# Nanobody substitutions against bacterial HemY

This site on the bacterial heme biosynthesis protein HemY mixes oily and charged surfaces. Its strands carry aromatic side chains, while the adjoining helix and loops add nonpolar, acidic and basic ones. A binder has to cover the greasy parts without stranding polar groups away from water. All structures and binding effects here were computed rather than measured, and they may be mistaken.

Target: MIKLTENAVKEIKRVIVENNLPEDTGIRIGIKGGGCAGFTYVFDFDNKPGEFDEIFESGGVRVFADRKSLLYIDGTEVDFNTTLMDRGFKFNNPKAEAACGCGTSFSPKQPSFG

Starting nanobody: QVQLVESGGGLVQPGGSLRLSCAASGFTLRHYDNYWVRQAPGKGPEWLSHMPAYSDGEKYTDSVKGRFTISRDNAKNTLYLQMNSLKPDDTAVYYCVAKDFVMGNLEYWGQGTQVTVSS

The two are predicted to dock like this:
């Protein structure tokens, strides 16, 4: 299960409302990459769950995570940092810290193509 | 292919104006935190202005507030910096930066465009 902090929920809801996203919009959370050192978090707005997704709710936000990603990210807490140059969603993943000290990431996220 | 390309730099007199453009390809600028950063000779990078991901908000450092304006045209996938009342101290290479709003992930940087303010 993935938990969103109050700060993360607030920012996600702000994006949904301010950008007029569909009401059934939630957050897709997963990983991308290869090798034990090279995982990159995926964080996208989505409203279409896949066949192999687990669906949660945290703070009134739907979370989609595929079952393979959950092997690596189950128990993650997602926070949102509002400080100036460090603004962004922060993943506190106990499995990444235990599995490989560098698993939180150096690999660039590839943009999704629609 | 992911790419940021800056343009619009050049030589300008003190008090003049320039408009920098940053065209993005391979990704959607609005989905990232967008910044303008400059680096003057012999100095570290200075983060000047910011448009947050999924926002039309504008933030500026004190040194350029009131003189520079950041904007984004989502249809053209292009970030702009309108620079007015230019001073010699504004001379630098100006970079466009798109930073993933997931901490620890991806930053994209353009190659930069030179701005020279000289009489």
């Amino acid at each position: 299960m993935i938990k969103l902090t109050e700060n993360a929920v607030k920012e996600i809801k702000r994006v949904i409302v301010e950008n007029n996203l569909p009401e059934d919009t939630g957050i897709r959370i997963g990983i991308k990459g290869g090798g034990c050192a090279g995982f990159t978090y995926v964080f996208d707005f989505d409203n279409k769950p896949g066949e192999f997704d687990e669906i949660f709710e945290s703070g009134g936000v739907r979370v989609f995570a595929d079952r393979k990603s959950l092997l690596y990210i189950d128990g993650t807490e997602v926070d949102f940092n509002t400080t100036l140059m460090d603004r962004g969603f922060k993943f506190n993943n106990p499995k990444a810290e235990a599995a490989c000290g560098c698993g939180t990431s150096f690999s660039p996220k590839q943009p999704s193509f629609g | 292919q992911v790419q940021l390309v800056e343009s619009g730099g050049g030589l300008v007199q003190p008090g003049g104006s320039l408009r920098l453009s940053c065209a993005a390809s391979g990704f959607t600028l609005r989905h990232y935190d967008n910044y303008w950063v400059r680096q003057a000779p012999g100095k570290g990078p200075e983060w000047l202005s910011h448009m947050p991901a999924y926002s039309d908000g504008e933030k500026y450092t004190d040194s350029v507030k009131g003189r520079f304006t950041i904007s984004r045209d989502n249809a053209k996938n292009t970030l702009y910096l309108q620079m007015n009342s230019l001073k010699p101290d504004d001379t630098a290479v100006y970079y466009c930066v798109a930073k993933d709003f997931v901490m620890g992930n991806l930053e994209y940087w353009g190659q930069g465009t030179q701005v020279t303010v000289s009489s």

Numbering is sequential along each chain, with no antibody scheme applied. Every substitution was in the nanobody and was made on the current lead, initially the starting design.

## 1. H31R and L106N

Computed against the starting design, H31R with L106N was positive for binding and became the current lead. Neither original residue had a steady target contact. Arg31 in CDR1 formed a salt bridge with target Asp44, and Asn106 in CDR3 settled against target Phe106. A long cationic side chain suits an exposed carboxylate, but either substitution could have supplied the gain.

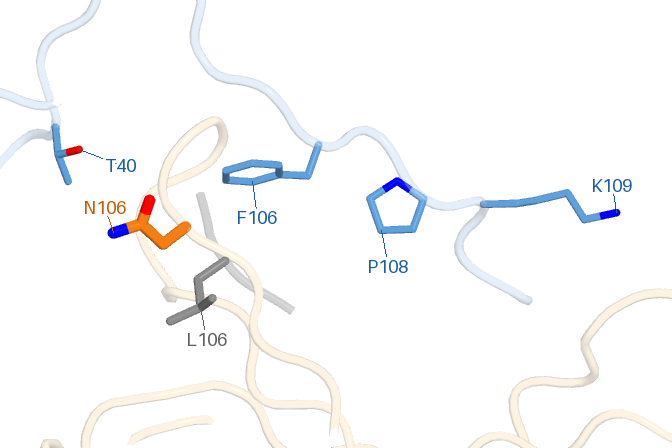
L106N near target Thr40, Phe106, Pro108 and Lys109, with the old side chain gray, the new one orange and target residues blue. In every panel, a dashed line is a polar contact in that particular model; the description keeps to bonds found in a majority of the models.

## 2. D33Q, P52L, F101L and G104L

D33Q, P52L, F101L and G104L together brought a large predicted loss in complex formation. No reliable pose emerged. Binder Asp33 had formed a salt bridge with target Arg87, and Phe101 in CDR3 had rested on target Phe43, Phe45 and Phe89. Pro52 and Gly104 had only grazed the target, though replacing proline or glycine can reshape a loop. No single cause could be assigned.

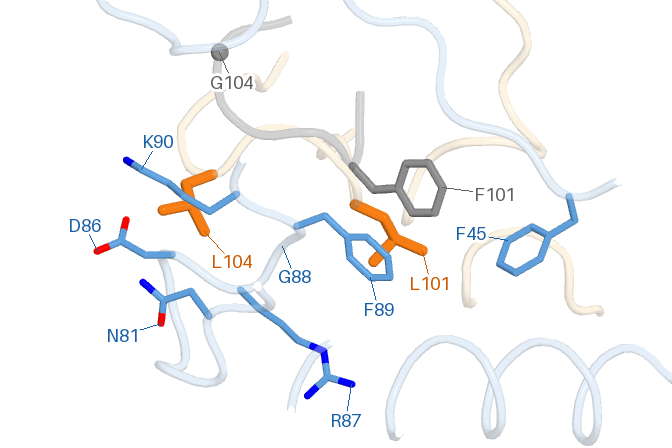
F101L and G104L near target Phe45, Asn81 and the stretch from Asp86 to Lys90.

## 3. K59Y

With K59Y, predicted binding held about level, and the current lead stayed. The pose shifted, but neither lysine nor tyrosine at this CDR2 position touched the target steadily. The ring apparently had nothing to rest on in this background.

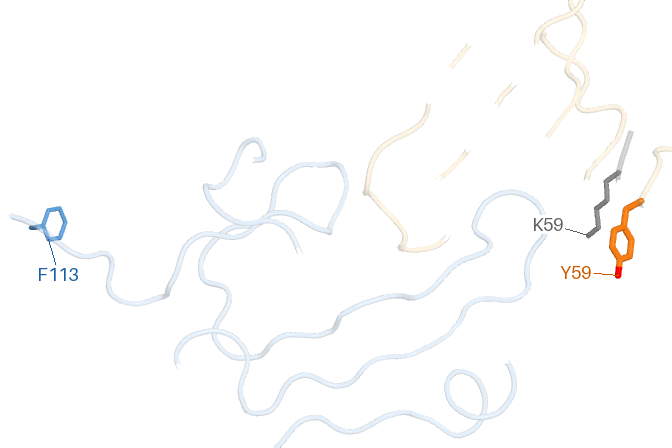
K59Y shown with target Phe113.

## 4. F101V and V102G

For F101V with V102G, the computed call was far worse. The complex could no longer be placed with confidence. Besides the aromatic contacts of Phe101, the current lead had Val102 nestled against target Tyr41, Phe43 and Phe91. Shrinking both CDR3 residues probably left too little nonpolar surface to cover these rings.

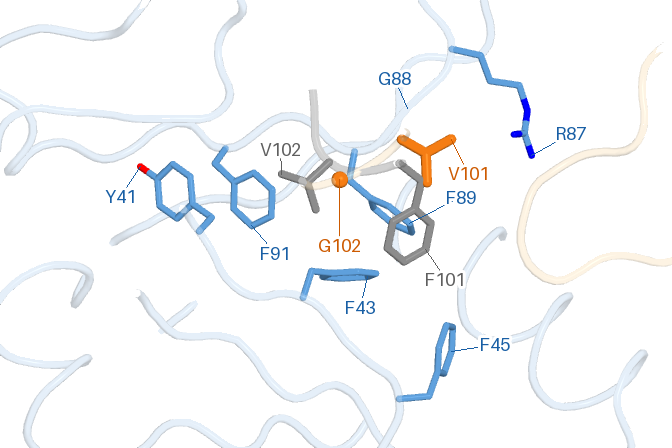
F101V and V102G near target Tyr41, Phe43, Phe45, Phe89 and Phe91.

## 5. D33N

Modelled against the current lead, D33N was positive for binding and was carried forward. In CDR1, the salt bridge to target Arg87 gave way to a hydrogen bond with that residue's backbone, while binder Phe101 lost contact with target Phe43. An amide can donate a hydrogen bond and costs less to bury than a carboxylate, which may explain why giving up the ion pair paid off.

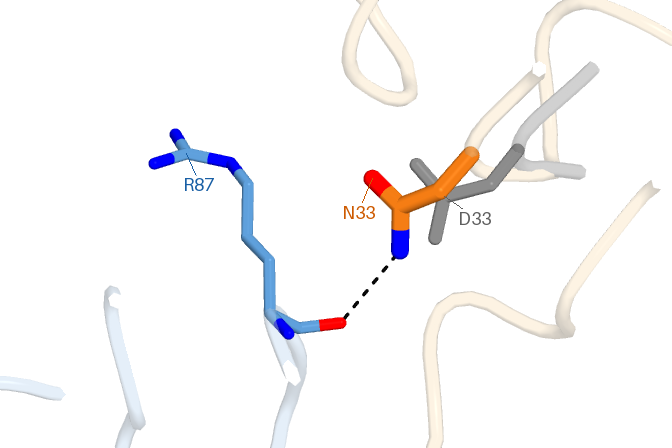
D33N beside target Arg87.

## 6. Y54G and K99N

The predicted consequence of Y54G and K99N was a large loss. The binding mode became uncertain. Tyr54 in CDR2 had lain against target Val15, Asn19 and Phe45, with backbone hydrogen bonds to Arg14 and Asn19. Lys99 in CDR3 had hydrogen-bonded to the backbone of target Met85. Glycine removed the ring, and asparagine may have been too short to replace lysine.

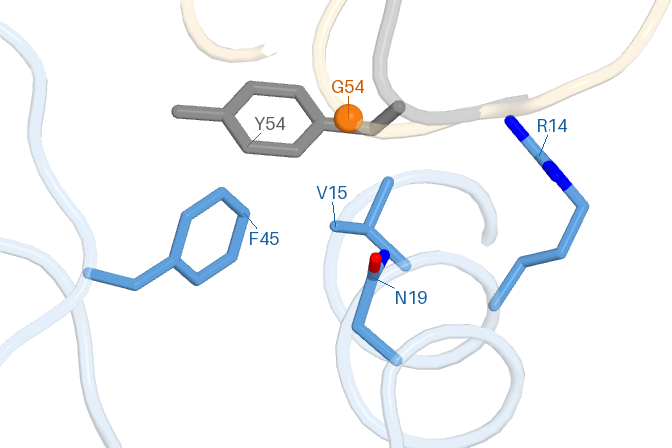
Y54G near target Arg14, Val15, Asn19 and Phe45.

## 7. R30K, Y35H, Y54L and K99V

With R30K, Y35H, Y54L and K99V, expected binding worsened sharply. No dependable arrangement was found. In CDR1, Arg30 had hydrogen-bonded to target Asn19, and Tyr35 to the backbone of target Leu84. The variant altered both donors, removed the Lys99 amine and replaced the Tyr54 ring, so the damage could not be apportioned.

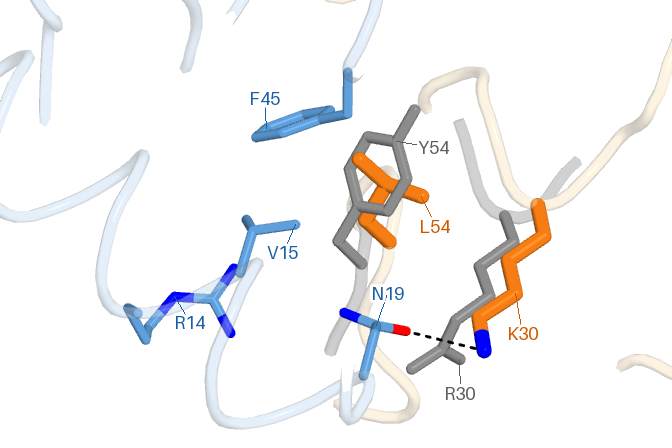
Y54L and R30K near target Arg14, Val15, Asn19 and Phe45.

## 8. A53S, Y54L, F101I and N105V

For A53S, Y54L, F101I and N105V, the predicted call was worse, and the current lead remained. Ser53 gained hydrogen bonds to target Arg14 and Arg87. Leu54 kept the backbone bonds and touched target Val15 and Phe45, but no longer leaned on Asn19. Phe101 had by now been lying against target Glu11, Val15, Phe80 and Phe89, whereas Ile101 met Phe43 and Phe89.

Asn105 in CDR3 had contacted target Thr40 and Tyr41 and hydrogen-bonded to the Tyr41 backbone. Valine, which has no polar side-chain group, touched only target Thr104, and binder Val102 also lost Tyr41. These losses plausibly outweighed the new bonds.

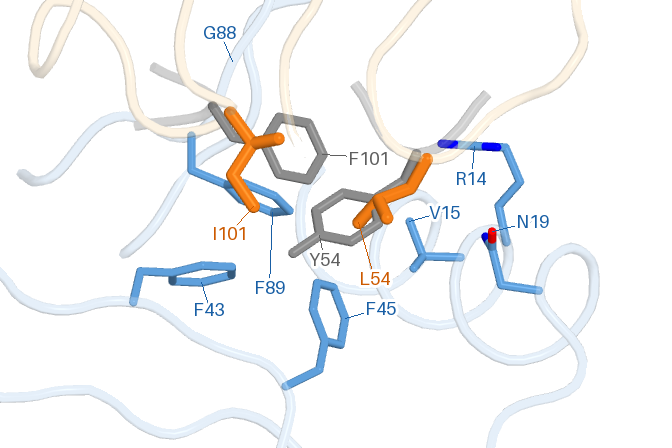
F101I and Y54L near target Arg14, Val15, Asn19, Phe43, Phe45 and Phe89.

## 9. K99E and V102I

Computed against the current lead, K99E with V102I was strongly negative for binding. The nanobody had no convincing placement. Glutamate could not donate the hydrogen bond that Lys99 had made to the target Met85 backbone, and it reversed the charge near target Asp86. Isoleucine may also have crowded the aromatic recess occupied by Val102.

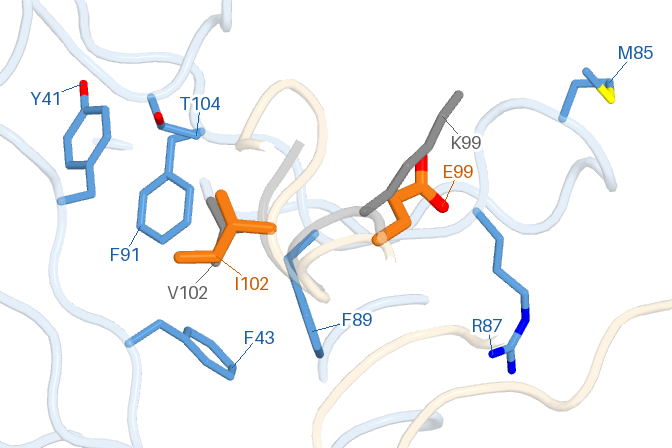
V102I and K99E near target Tyr41, Phe43, Met85, Arg87 and Phe91.

## 10. Y54G

Y54G alone produced a large predicted loss in complex formation. Its pose was unresolved, so this substitution could by itself account for variant 6. Glycine retains a backbone able to hydrogen-bond, which suggests that the side chain mattered, either by covering target Val15 and Phe45 or by steadying CDR2.

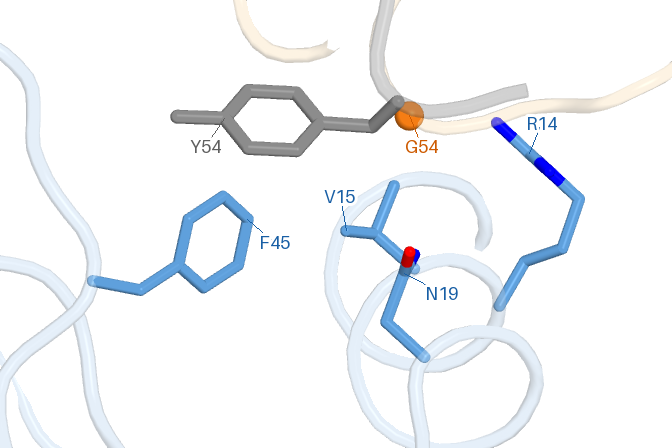
Y54G with target Arg14, Val15, Asn19 and Phe45.

## 11. R30K, N33L, Y35A and V102L

With R30K, N33L, Y35A and V102L, modelled binding deteriorated greatly. No trustworthy complex formed. Leucine and alanine could not reproduce the side-chain hydrogen bonds from binder Asn33 and Tyr35 to the target backbone, and lysine altered the partner of target Asn19. Leu102 may have fitted the aromatic recess poorly, although its effect was not isolated.

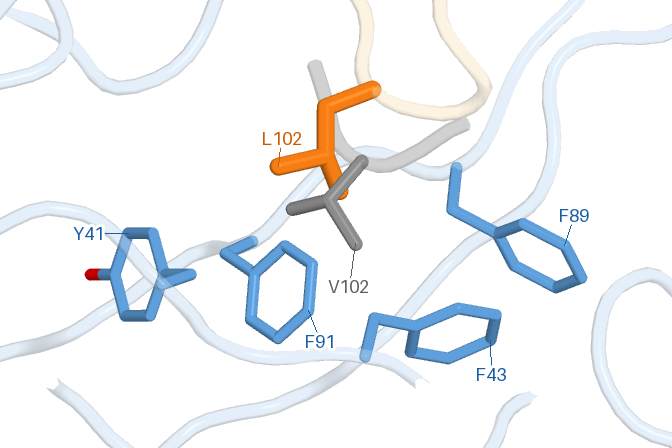
V102L among target Tyr41, Phe43, Phe89 and Phe91.

## 12. F101I and M103I

For F101I with M103I, the computed call was better, and this became the current lead. Ile101 exchanged target Glu11, Val15 and Phe80 for Phe43 while keeping Phe89. Ile103 preserved methionine's contacts with target Asn81, Asp86, Gly88, Phe89 and Lys90. Both positions retained backbone hydrogen bonds with Phe89.

Beta-branched residues favor an extended backbone and may have stabilized this strand-like pairing. Branching alone was evidently no guarantee, since variants 4 and 8 also had it at position 101, alongside different substitutions.

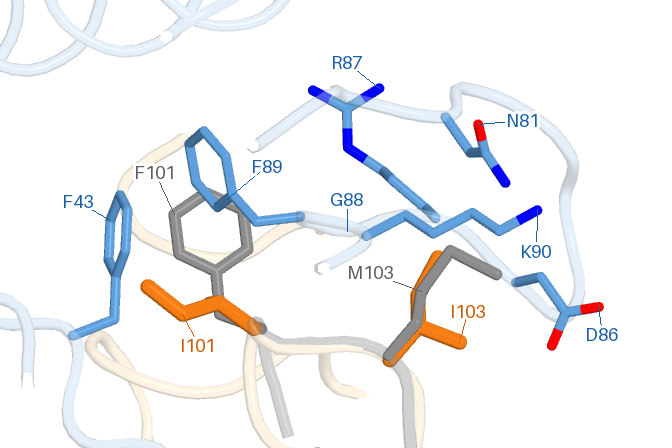
M103I and F101I near target Phe43, Asn81 and Asp86 through Lys90.

## 13. Y54V

Computed against the current lead, Y54V was strongly negative for binding. The docking geometry became unreliable. Valine was probably too short to span target Val15 and Phe45 as tyrosine had. The longer leucine had reached both in variant 8, although it did not ensure a stable pose in variant 7.

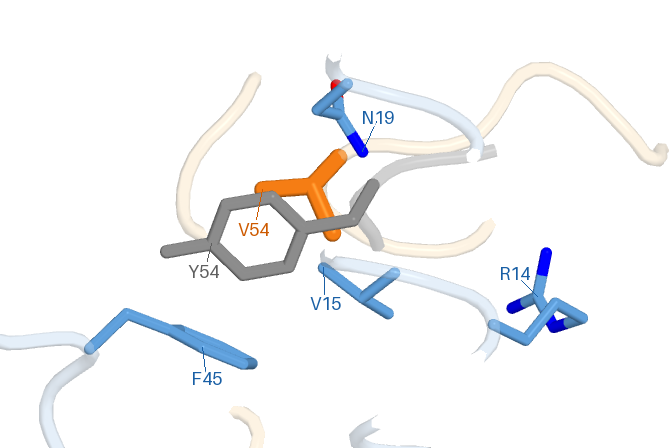
Y54V near target Arg14, Val15, Asn19 and Phe45.

## 14. V102G and E107G

The predicted consequence of V102G and E107G was a large loss. No well-defined pose remained. Glu107 in CDR3 had no steady target contact, so the likelier cause was removing Val102 from among target Tyr41, Phe43 and Phe91. Two new glycines might also have loosened the loop.

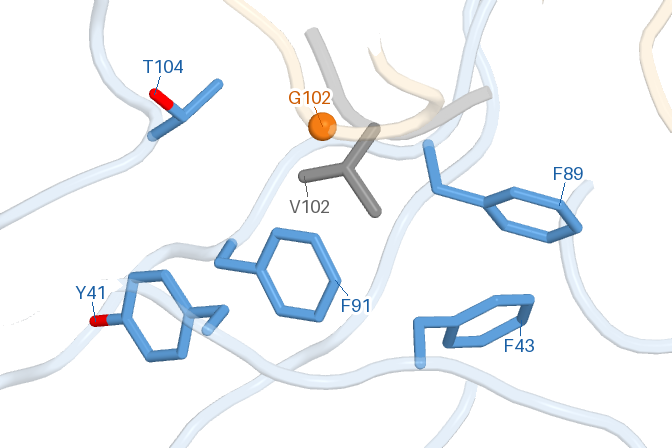
V102G near target Tyr41, Phe43, Phe89, Phe91 and Thr104.

## 15. R30Q and E107I

With R30Q and E107I, expected binding worsened, and neither was kept. Gln30 preserved the hydrogen bond to target Asn19, and position 107 still had no steady partner. The contacts did not explain the decline.

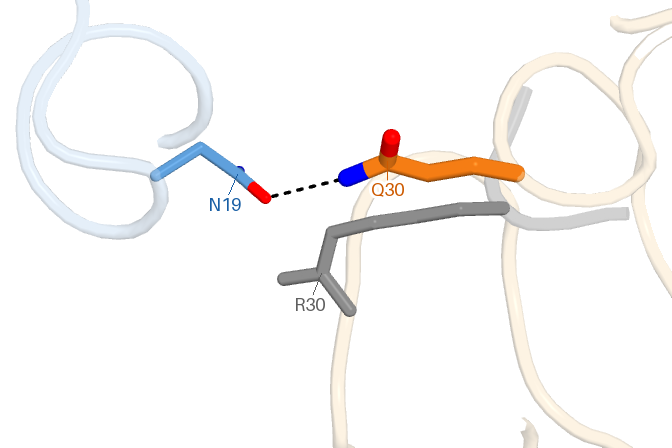
R30Q beside target Asn19.

## 16. Y35L, H50I, K59Y and E107A

For Y35L, H50I, K59Y and E107A, the predicted call was better, and all were adopted. The pose shifted. In CDR2, Ile50 contacted target Leu84 and Met85, where histidine had met Leu84 and Arg87. Tyr59 rested on Leu84, replacing a lysine that had sat near the like-charged target Arg87. Leu35 gave up tyrosine's hydrogen bond, Ala107 just brushed target Lys109, and Ile103 lost target Asn81.

Better nonpolar coverage and less repulsion were plausible contributors. K59Y alone had been neutral in an earlier background, so any benefit from it probably depended on context.

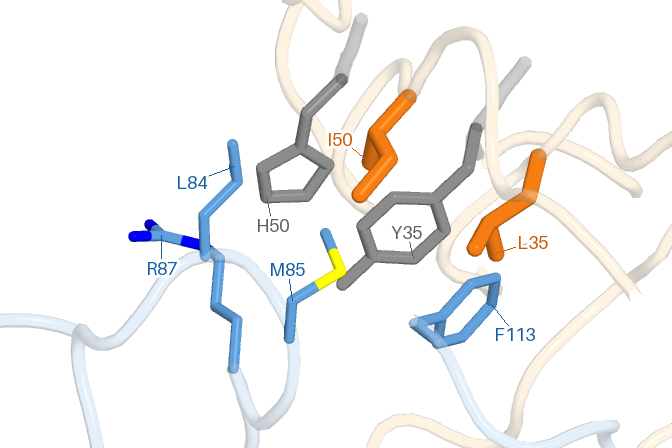
H50I and Y35L near target Leu84, Met85, Arg87 and Phe113.

## What the predictions favor

Variant 16 was the best overall, with a confidently modelled interface and far better predicted binding than the start. It carried H31R, D33N, Y35L, H50I, K59Y, F101I, M103I, L106N and E107A.

Final nanobody: QVQLVESGGGLVQPGGSLRLSCAASGFTLRRYNNLWVRQAPGKGPEWLSIMPAYSDGEYYTDSVKGRFTISRDNAKNTLYLQMNSLKPDDTAVYYCVAKDIVIGNNAYWGQGTQVTVSS

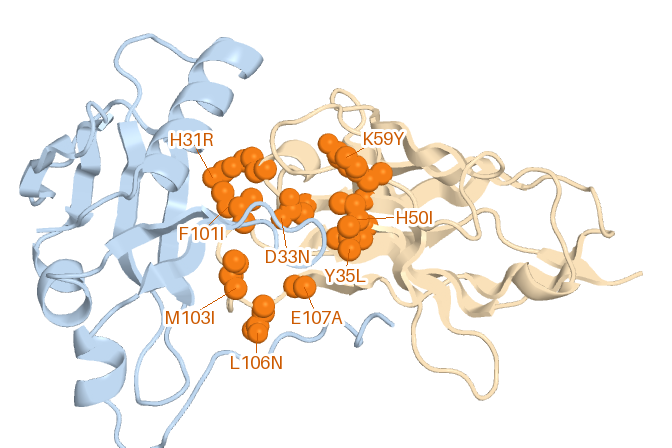
The final complex, with the target pale blue, the binder pale orange and side chains that differ from the start as orange spheres.

The predictions favored a nonpolar CDR3 segment on the target's aromatic strands. Ile101 and Ile103 paired with the Phe89 backbone, and Val102 fitted among Tyr41, Phe43 and Phe91. In CDR2, the large ring of Tyr54 covered target Val15 and Phe45, while Ile50 and Tyr59 joined framework Trp47 around the target's Leu84–Met85 patch.

The favored polar residues each had a specific target partner: Arg30 with Asn19, Arg31 with Asp44, neutral Asn33 with the Arg87 backbone, and Asn105 with the Tyr41 backbone. Lys99 engaged both the Met85 backbone and the Asp86 carboxylate.

The clearest thing to avoid was a small side chain at binder position 54. Every variant that replaced Lys99 or Val102 also fared far worse in prediction, though always with other substitutions present, so keeping both is the cautious choice.